Q: A tyrosine in a loop, with two phenylalanines for company, marks a site on the RelE/StbE replicon stabilization toxin. That protein is the target, and the binder is a nanobody.

Target sequence: MFDFQIAETKNFQKIKQSIDKNVYDKIVNIVYPQLRSNPYFGTNIKKLKGKFEGYYRYRVGNYRLFYLIEDEKVLIVVTDFRHRQNAYG

Starting nanobody: QVQLVESGGGLVRPGGSLRLSCAASGSSFIFLDLGWYRQAPGKQRELVARIMVLEITEYADSVKGRFTISRDNAKNAVYLQMNSLKPEDTAVYYCNAGHILDDRYEYWGQGTQVTVSS

Predicted structure:
Amino acid sequence: MFDFQIAETKNFQKIKQSIDKNVYDKIVNIVYPQLRSNPYFGTNIKKLKGKFEGYYRYRVGNYRLFYLIEDEKVLIVVTDFRHRQNAYG
Amino acid sequence: QVQLVESGGGLVRPGGSLRLSCAASGSSFIFLDLGWYRQAPGKQRELVARIMVLEITEYADSVKGRFTISRDNAKNAVYLQMNSLKPEDTAVYYCNAGHILDDRYEYWGQGTQVTVSS
Repeated sequence: MFDFQIAETKNFQKIKQSIDKNVYDKIVNIVYPQLRSNPYFGTNIKKLKGKFEGYYRYRVGNYRLFYLIEDEKVLIVVTDFRHRQNAYG
Repeated sequence: QVQLVESGGGLVRPGGSLRLSCAASGSSFIFLDLGWYRQAPGKQRELVARIMVLEITEYADSVKGRFTISRDNAKNAVYLQMNSLKPEDTAVYYCNAGHILDDRYEYWGQGTQVTVSS
């Protein structure tokens, strides 16, 4: 099993400055290890369709973490973090 | 590397519409932020519209409400729908792409002419 590397876009780096500390700790300590192990499947993982075709999201409580997978580089690209009420709009 | 080819430019009367297309070839389109810039004779190149990952968009004030940028990740394409065209929209329009992780990688198309005239 390959361990994926995680990269955060500049957009995500900007967003994380406003993420609550407890939520960000969950992302780093719980979500990222799960994504490194298997970014394709999990209870909180969904592959998106429609205008977000090619993206994945991980459900973090009332929030959604959006990411892309570059399989050939074994790389997860974390792009955005949104509240569920406006995540797809 | 990434190659960008624009199409859809032409001559149109004021108030008319055009749709620009930019086809991308090469690797990893979904990892690109994409945009349209324009340059009129004697002026600096200026941003018209950008479309980033997850459909985050940005528009120049001069085109808001008239132009719409979109992307199709399945077709490796970005589009600019231009409505209510004005003579001041006359310019060469360039497709631009930048990598979402490393801004040292930037690509430009050759441009397509848009002329808005009576």

How should I read what follows?

A: Every structure and every change in binding is a computer prediction, with nothing measured. Numbering runs sequentially along each chain, not by an antibody scheme. Replacements are always in the binder, and each variant is built on the working design, the best so far.

Q: Take glutamate in place of Leu101, a CDR3 residue resting on the target's Ala7, Thr9 and Val77. What is the expected outcome?

A: Binding is likely impaired relative to the starting design, which stays. The variant has no reliable pose, but a charge plausibly suits this largely nonpolar patch poorly.

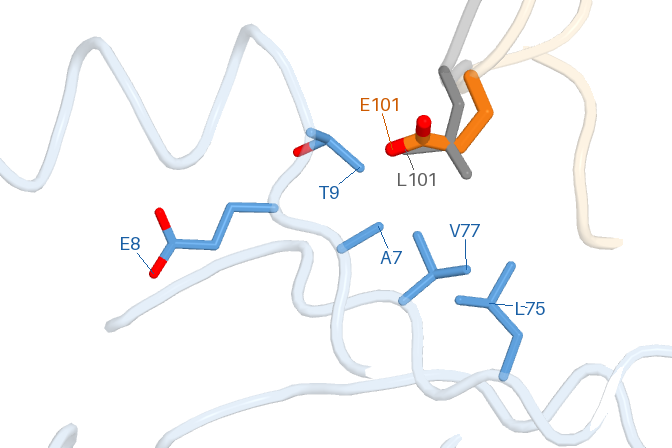
Glutamate in place of Leu101 near target Ala7, Thr9 and Val77, with the old side chain gray, the new one orange and target residues blue. Throughout, dashed lines are the polar contacts of just the one model drawn; a bond that most other predictions lack is treated as absent in the text.

Q: Ser28 in CDR1 grazes target Glu70, and Val53 in CDR2 lies against target Tyr55 and Thr79. Do aspartate in place of Ser28 and leucine in place of Val53 hold the target more firmly?

A: No, less firmly, by prediction, so neither is kept. The pose is uncertain. Aspartate might repel target Glu70, or leucine might crowd its neighbours.

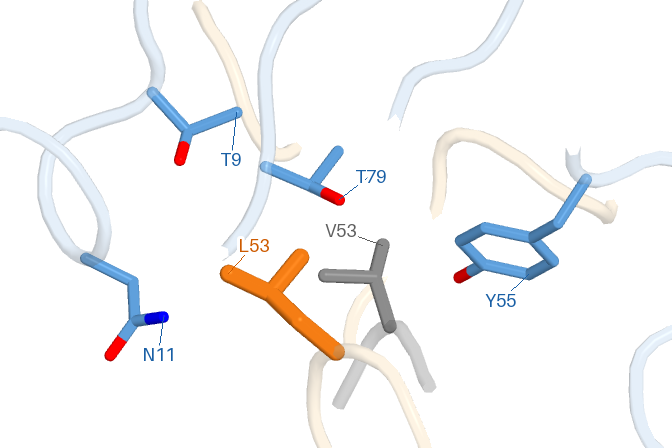
Leucine in place of Val53, with target Tyr55 and Thr79.

Q: Leu54 in CDR2 nestles among target Phe52, Tyr55, Phe66, Asp80 and Arg82, while Asp103 in CDR3 pairs with target Lys10. What's the verdict on phenylalanine in place of Leu54 with glutamate in place of Asp103?

A: Neutral: predicted binding is about unchanged, and the working design stays. Phenylalanine meets the same pocket residues and glutamate keeps the salt bridge, so both seem to do their predecessors' jobs.

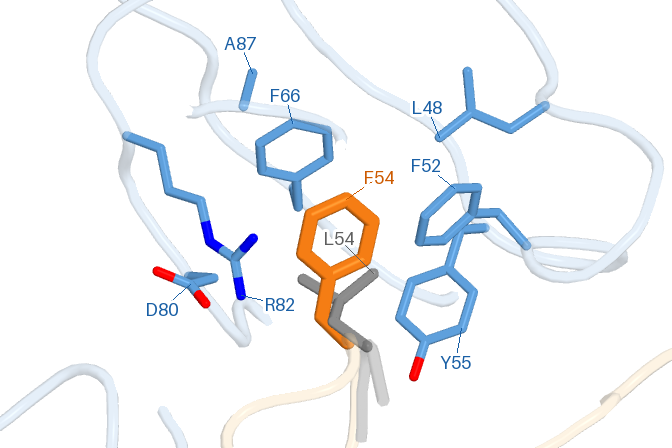
Phenylalanine in place of Leu54, among target Phe52, Tyr55, Phe66, Asp80 and Arg82.

Q: Ile56 in CDR2 only brushes target Asn11, Asp80 and Arg82. What does arginine in place of Ile56 do to affinity?

A: It raises the predicted affinity, and Arg56 enters the working design. It forms a salt bridge with target Asp80. A long, charged side chain probably makes better use of this polar rim, despite the like charge of target Arg82 nearby.

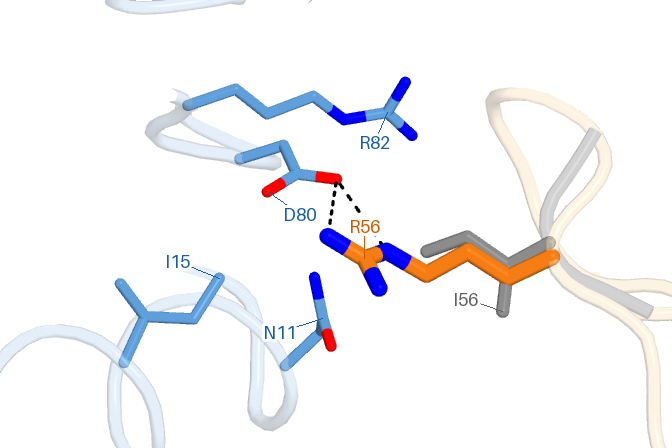
Arginine in place of Ile56, with target Asn11, Asp80 and Arg82.

Q: Ile100 in CDR3 sits on target Thr9 and Val77. How would you rate phenylalanine in place of Ile100?

A: Very harmful, most likely, and it is dropped. No dependable pose emerges, though a rigid ring may simply be too large for this spot.

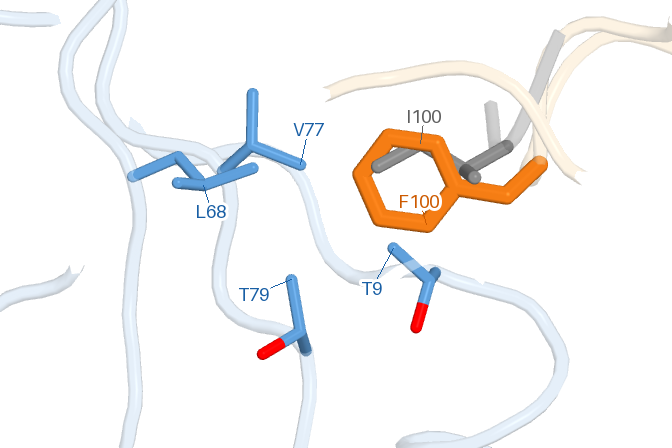
Phenylalanine in place of Ile100, laid onto the earlier design's pose beside target Thr9, Leu68, Val77 and Thr79.

Q: Ile30 in CDR1 touches target Gly54, Tyr55 and Leu68, and Leu54 occupies the aromatic pocket. Is binding enhanced by leucine in place of Ile30 with tyrosine in place of Leu54?

A: No, it is predicted to be diminished, and the pair is set aside. The pose is doubtful. Since phenylalanine seemed tolerated at 54, tyrosine's hydroxyl is a suspect, but Leu30 came with it.

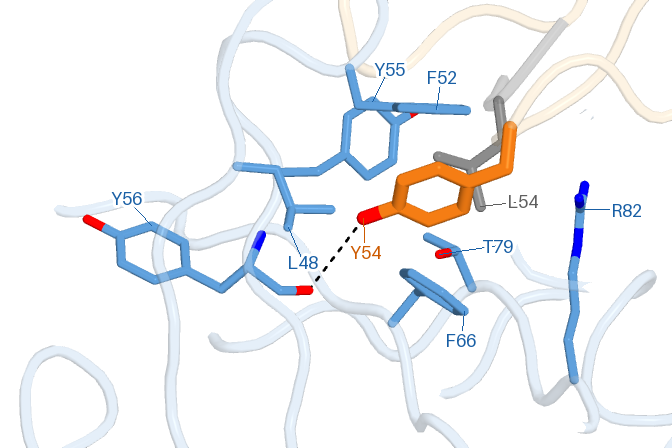
Tyrosine in place of Leu54, among target Phe52, Tyr55, Phe66 and Arg82.

Q: With Leu54 still in that pocket and Leu101 on target Ala7, Thr9 and Val77, what should I expect from methionine in place of Leu54 and isoleucine in place of Leu101?

A: Binding is likely improved, and both join the working design. Each keeps the same packing partners, and the Met54 backbone hydrogen-bonds to target Tyr55 and Arg82. Flexible methionine or beta-branched isoleucine may fit more snugly, but the credit can't be divided.

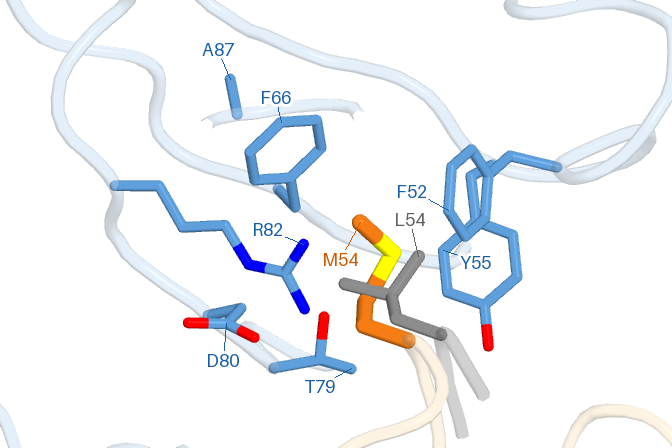
Methionine in place of Leu54, among target Phe52, Tyr55, Phe66, Asp80 and Arg82.

Q: Gly98 in CDR3 has no steady target contact, and Ile101 covers the patch just described. Do glutamate in place of Gly98 and leucine in place of Ile101 give a firmer hold?

A: No, a weaker one is predicted, so both are dropped. Glu98 finds no lasting partner and Leu101 touches what isoleucine did, leaving the loss unexplained by contacts. Giving up glycine could strain the loop, or isoleucine could fit better.

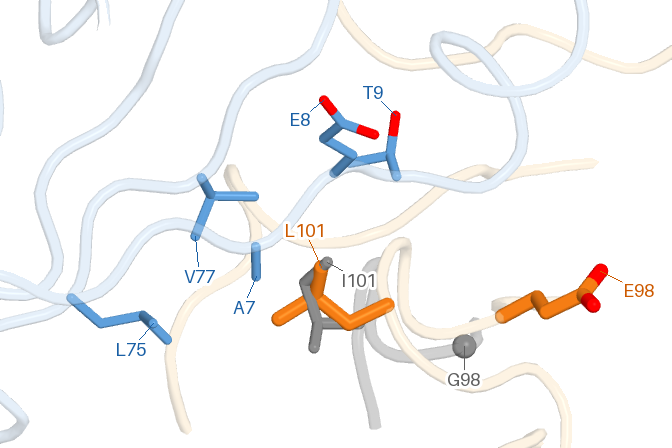
Leucine in place of Ile101 and glutamate in place of Gly98, with target Ala7, Thr9 and Val77.

Q: Val53 leans on target Tyr55 and Thr79. What's the verdict on glycine in place of Val53?

A: Favourable: computed binding improves, and Gly53 is carried forward. Glycine itself scarcely reaches the target, but its neighbours adjust. The Met54 backbone now hydrogen-bonds to target Asp80 instead of Tyr55 and Arg82, and binder Glu55 settles against target Phe52 and Arg82. The extra backbone freedom probably lets CDR2 reseat.

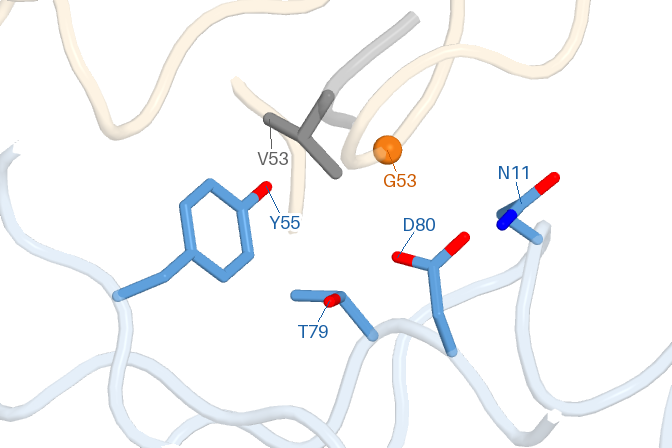
Glycine in place of Val53, with target Asn11, Tyr55, Thr79 and Asp80.

Q: Binder Glu55 also has a salt bridge to target Arg82, and Arg56 now hydrogen-bonds to target Asn11. What do glycine in place of Glu55 and isoleucine in place of Arg56 do to affinity?

A: They lower it in the model, and neither is kept. Gly55 makes no steady contact and Ile56 only skims the surface. Losing polar partners at both positions is the likely cost.

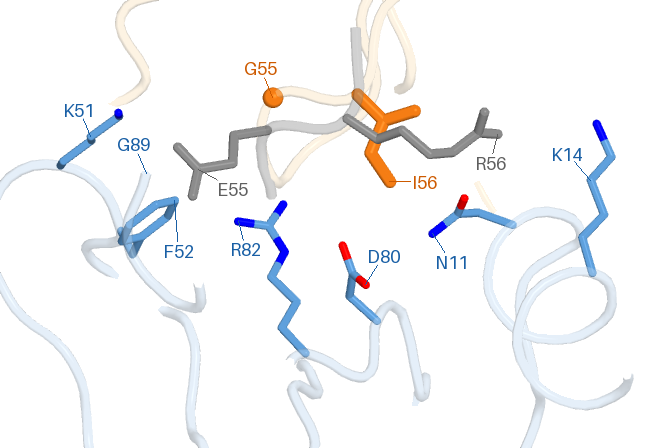
Glycine in place of Glu55 and isoleucine in place of Arg56, with target Asn11, Phe52, Asp80 and Arg82.

Q: Gly53 hardly meets the target, while Ile100 rests on target Thr9 and Val77. Rate threonine in place of Gly53 with valine in place of Ile100.

A: Beneficial, most likely, and both enter the working design. Thr53 packs against target Tyr55 and Thr79, and Val100 keeps only target Thr9. Binder Phe31 gains target Val77, the Met54 backbone returns to its earlier partners, and Glu55 loses its bridge to target Arg82. Either restored packing at 53 or less bulk at 100 could be responsible.

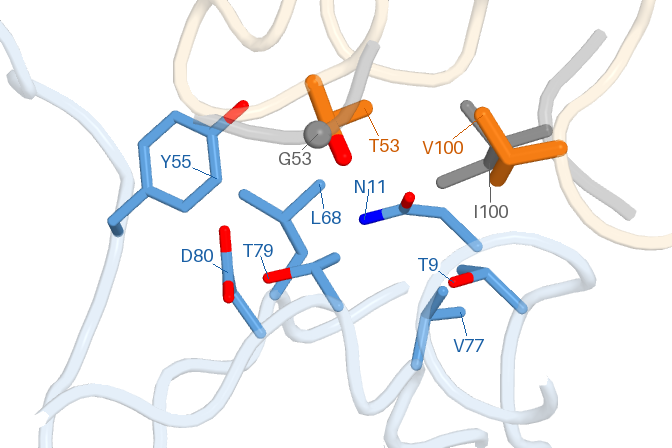
Valine in place of Ile100 and threonine in place of Gly53, with target Thr9, Tyr55, Val77 and Thr79.

Q: Glu55 now pairs with target Lys51, and Val100 sits on target Thr9. Is binding enhanced by glutamine in place of Glu55 and glutamine in place of Val100?

A: No, it is predicted to fall sharply, so the working design stands. Gln55 touches target Phe52 and trades the salt bridge for a hydrogen bond to the Lys51 backbone. Gln100 still meets target Thr9. The lost charge pair, a polar group in a nonpolar spot, or both may be to blame.

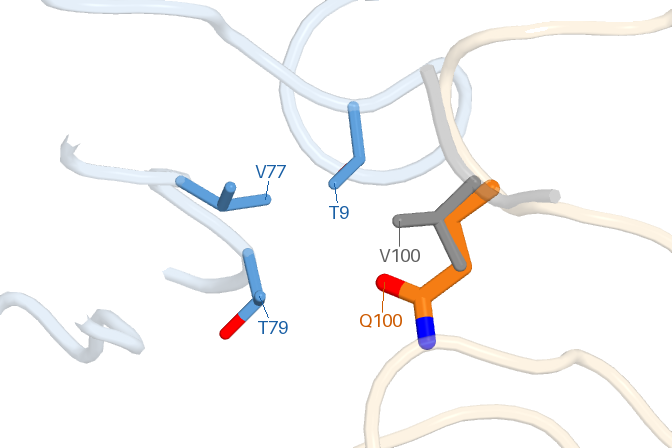
Glutamine in place of Val100, with target Thr9, Val77 and Thr79.

Q: Arg56 currently lies against target Ile15 and bridges to target Asp80. What is expected of isoleucine in place of Arg56 on its own?

A: Binding is likely impaired, and arginine stays. Isoleucine barely reaches target Asn11, Asp80 and Arg82. This isolated reversal supports the idea that the rim favours reach and polarity.

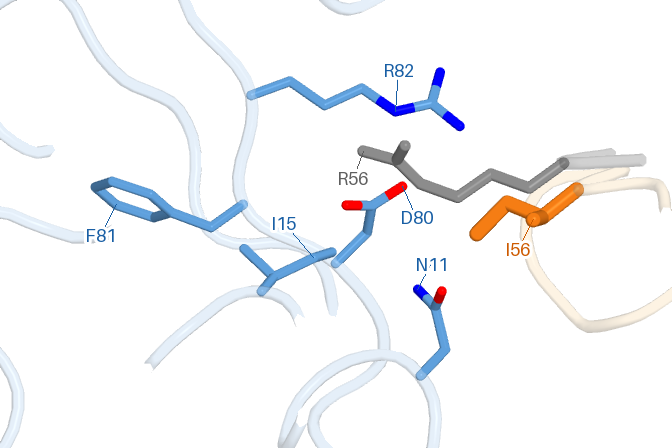
Isoleucine in place of Arg56, with target Asn11, Ile15, Asp80 and Arg82.

Q: Met54 fills the aromatic pocket, and Arg56 has that bridge to target Asp80. Do glutamine in place of Met54 and isoleucine in place of Arg56 bind the target more firmly?

A: No, far less firmly in the prediction, and both are dropped. Gln54 keeps target Tyr55, Phe66 and Asp80 but loses Phe52 and Arg82, while Ile56 rests on target Asn11. The loss exceeds that from Ile56 alone, suggesting that an amide is a poor substitute for methionine's nonpolar end.

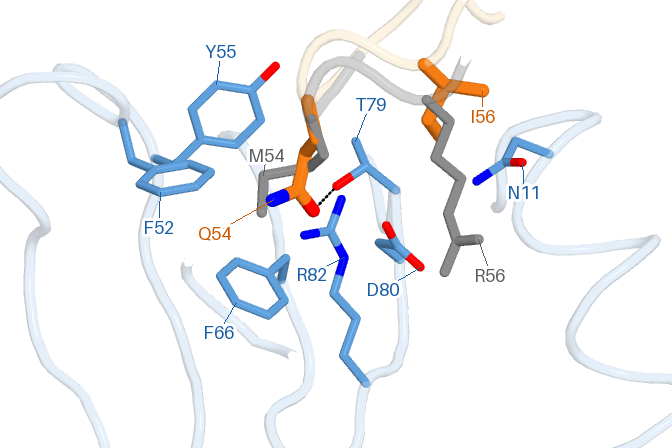
Glutamine in place of Met54 and isoleucine in place of Arg56, with target Asn11, Phe52, Tyr55, Phe66 and Asp80.

Q: What's the verdict on asparagine in place of Met54, the residue packed against target Phe52, Tyr55 and Phe66?

A: Strongly unfavourable, with much weaker predicted binding, so methionine remains. The pose can't be trusted, but a short polar side chain would presumably leave the pocket underfilled.

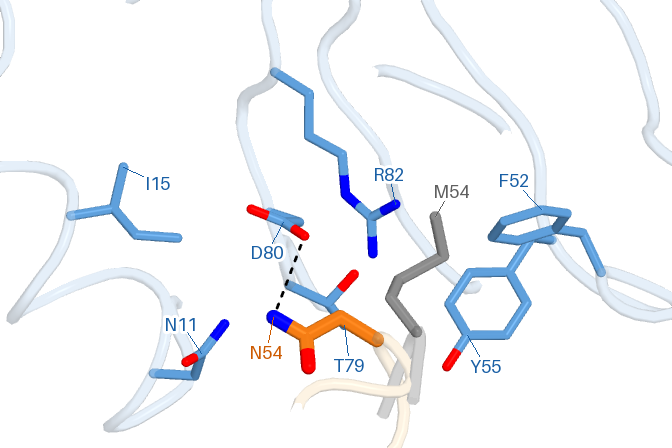
Asparagine in place of Met54, with target Phe52, Tyr55, Asp80 and Arg82.

Q: Ile30 contacts target Gly54, Tyr55 and Leu68, and Thr53 contacts target Tyr55 and Thr79. What do leucine in place of Ile30 and glycine in place of Thr53 do to affinity?

A: They raise the modelled affinity, and both are carried forward. Leu30 keeps target Gly54 and Leu68, while Gly53 makes only glancing contact. The Met54 backbone bonds to target Asp80 again, and Glu55 regains its bridge to target Arg82. This echoes the earlier glycine variant, so the loop probably reseats as before, though leucine's share is unknown.

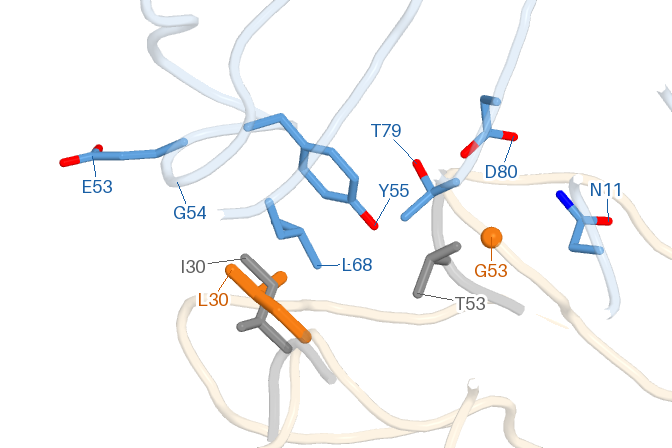
Leucine in place of Ile30 and glycine in place of Thr53, with target Gly54, Tyr55, Leu68 and Thr79.

Q: Met54 still packs among the target's aromatic rings and against its Asp80 and Arg82. Rate aspartate in place of Met54.

A: Severely harmful, most likely, and it isn't kept. There is no credible pose to inspect. Burying a short, charged group among those rings and near target Asp80 is probably costly, even with Arg82 close by.

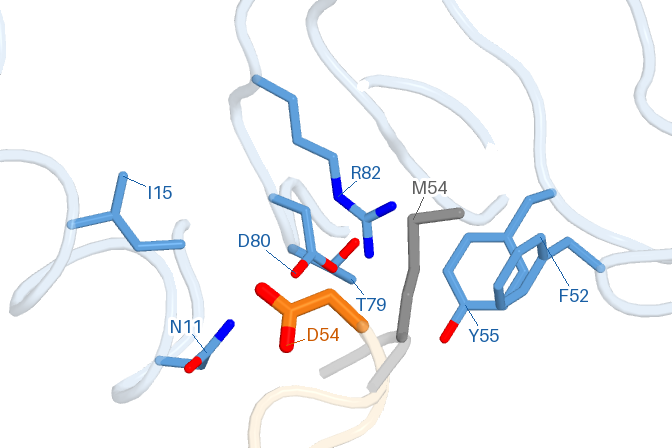
Aspartate in place of Met54, laid onto the earlier design's pose beside target Phe52, Tyr55, Asp80 and Arg82.

Q: Val100 touches target Thr9 and shares a backbone hydrogen bond with target Lys10, while Ile101 covers target Ala7, Glu8, Thr9 and Val77. Is binding enhanced by tyrosine in place of Val100 with phenylalanine in place of Ile101?

A: No, it is predicted to be greatly diminished, and neither is adopted. Tyr100 adds target Val77 and a hydrogen bond to target Glu70 but loses the backbone bond, and Phe101 keeps the same partners. Elsewhere, Leu30 slips off target Gly54 and Met54 off target Arg82. The rings may nudge the binder out of position despite their new contacts.

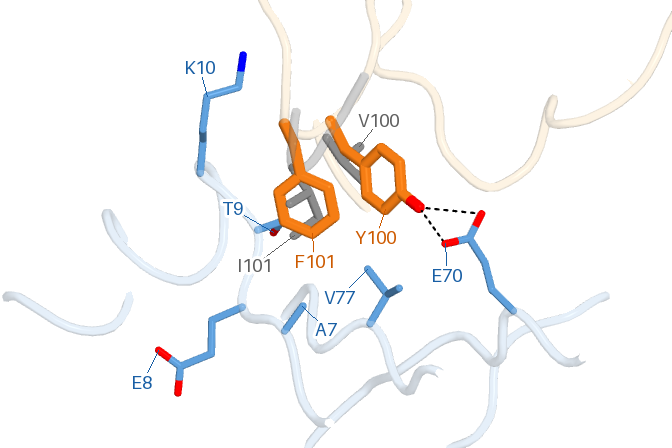
Phenylalanine in place of Ile101 and tyrosine in place of Val100, with target Ala7, Thr9, Lys10, Glu70 and Val77.

Q: Which design comes out best overall?

A: The working design with Leu30, Gly53, Met54, Arg56, Val100 and Ile101. It is predicted to bind far better than the start, and its modelled interface is confident.

Final sequence: QVQLVESGGGLVRPGGSLRLSCAASGSSFLFLDLGWYRQAPGKQRELVARIMGMERTEYADSVKGRFTISRDNAKNAVYLQMNSLKPEDTAVYYCNAGHVIDDRYEYWGQGTQVTVSS

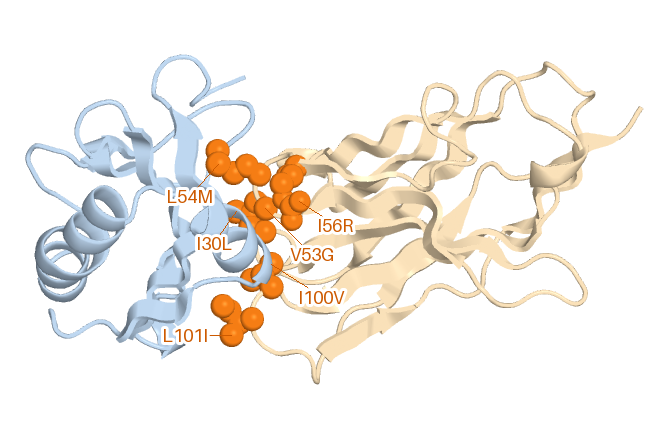
The whole final complex, with the target pale blue, the binder pale orange and side chains that differ from the start as orange spheres.

Q: What does this target want from a binder?

A: The predictions favour a sizeable nonpolar side chain at binder position 54, filling the pocket of target Phe52, Tyr55 and Phe66. Methionine is in the best design, and leucine and phenylalanine appear workable. Glycine at 53 seems to help that loop settle. Along the target's Ala7, Thr9 and Val77, they favour compact aliphatic residues such as Val100 and Ile101, while binder Leu30 and Phe31 cover target Leu68.

Around the rim they favour long, charged side chains. In the final model, binder Glu55 pairs with target Lys51 and Arg82, and Arg56 hydrogen-bonds to target Asn11. Binder Glu58 and Asp103 pair with target Lys14 and Lys10, respectively, though neither was tested alone.

The predictions argue against polar or charged side chains at 54, aromatic rings at 100, a negative charge at 101, and stripping the charges from 55 and 56.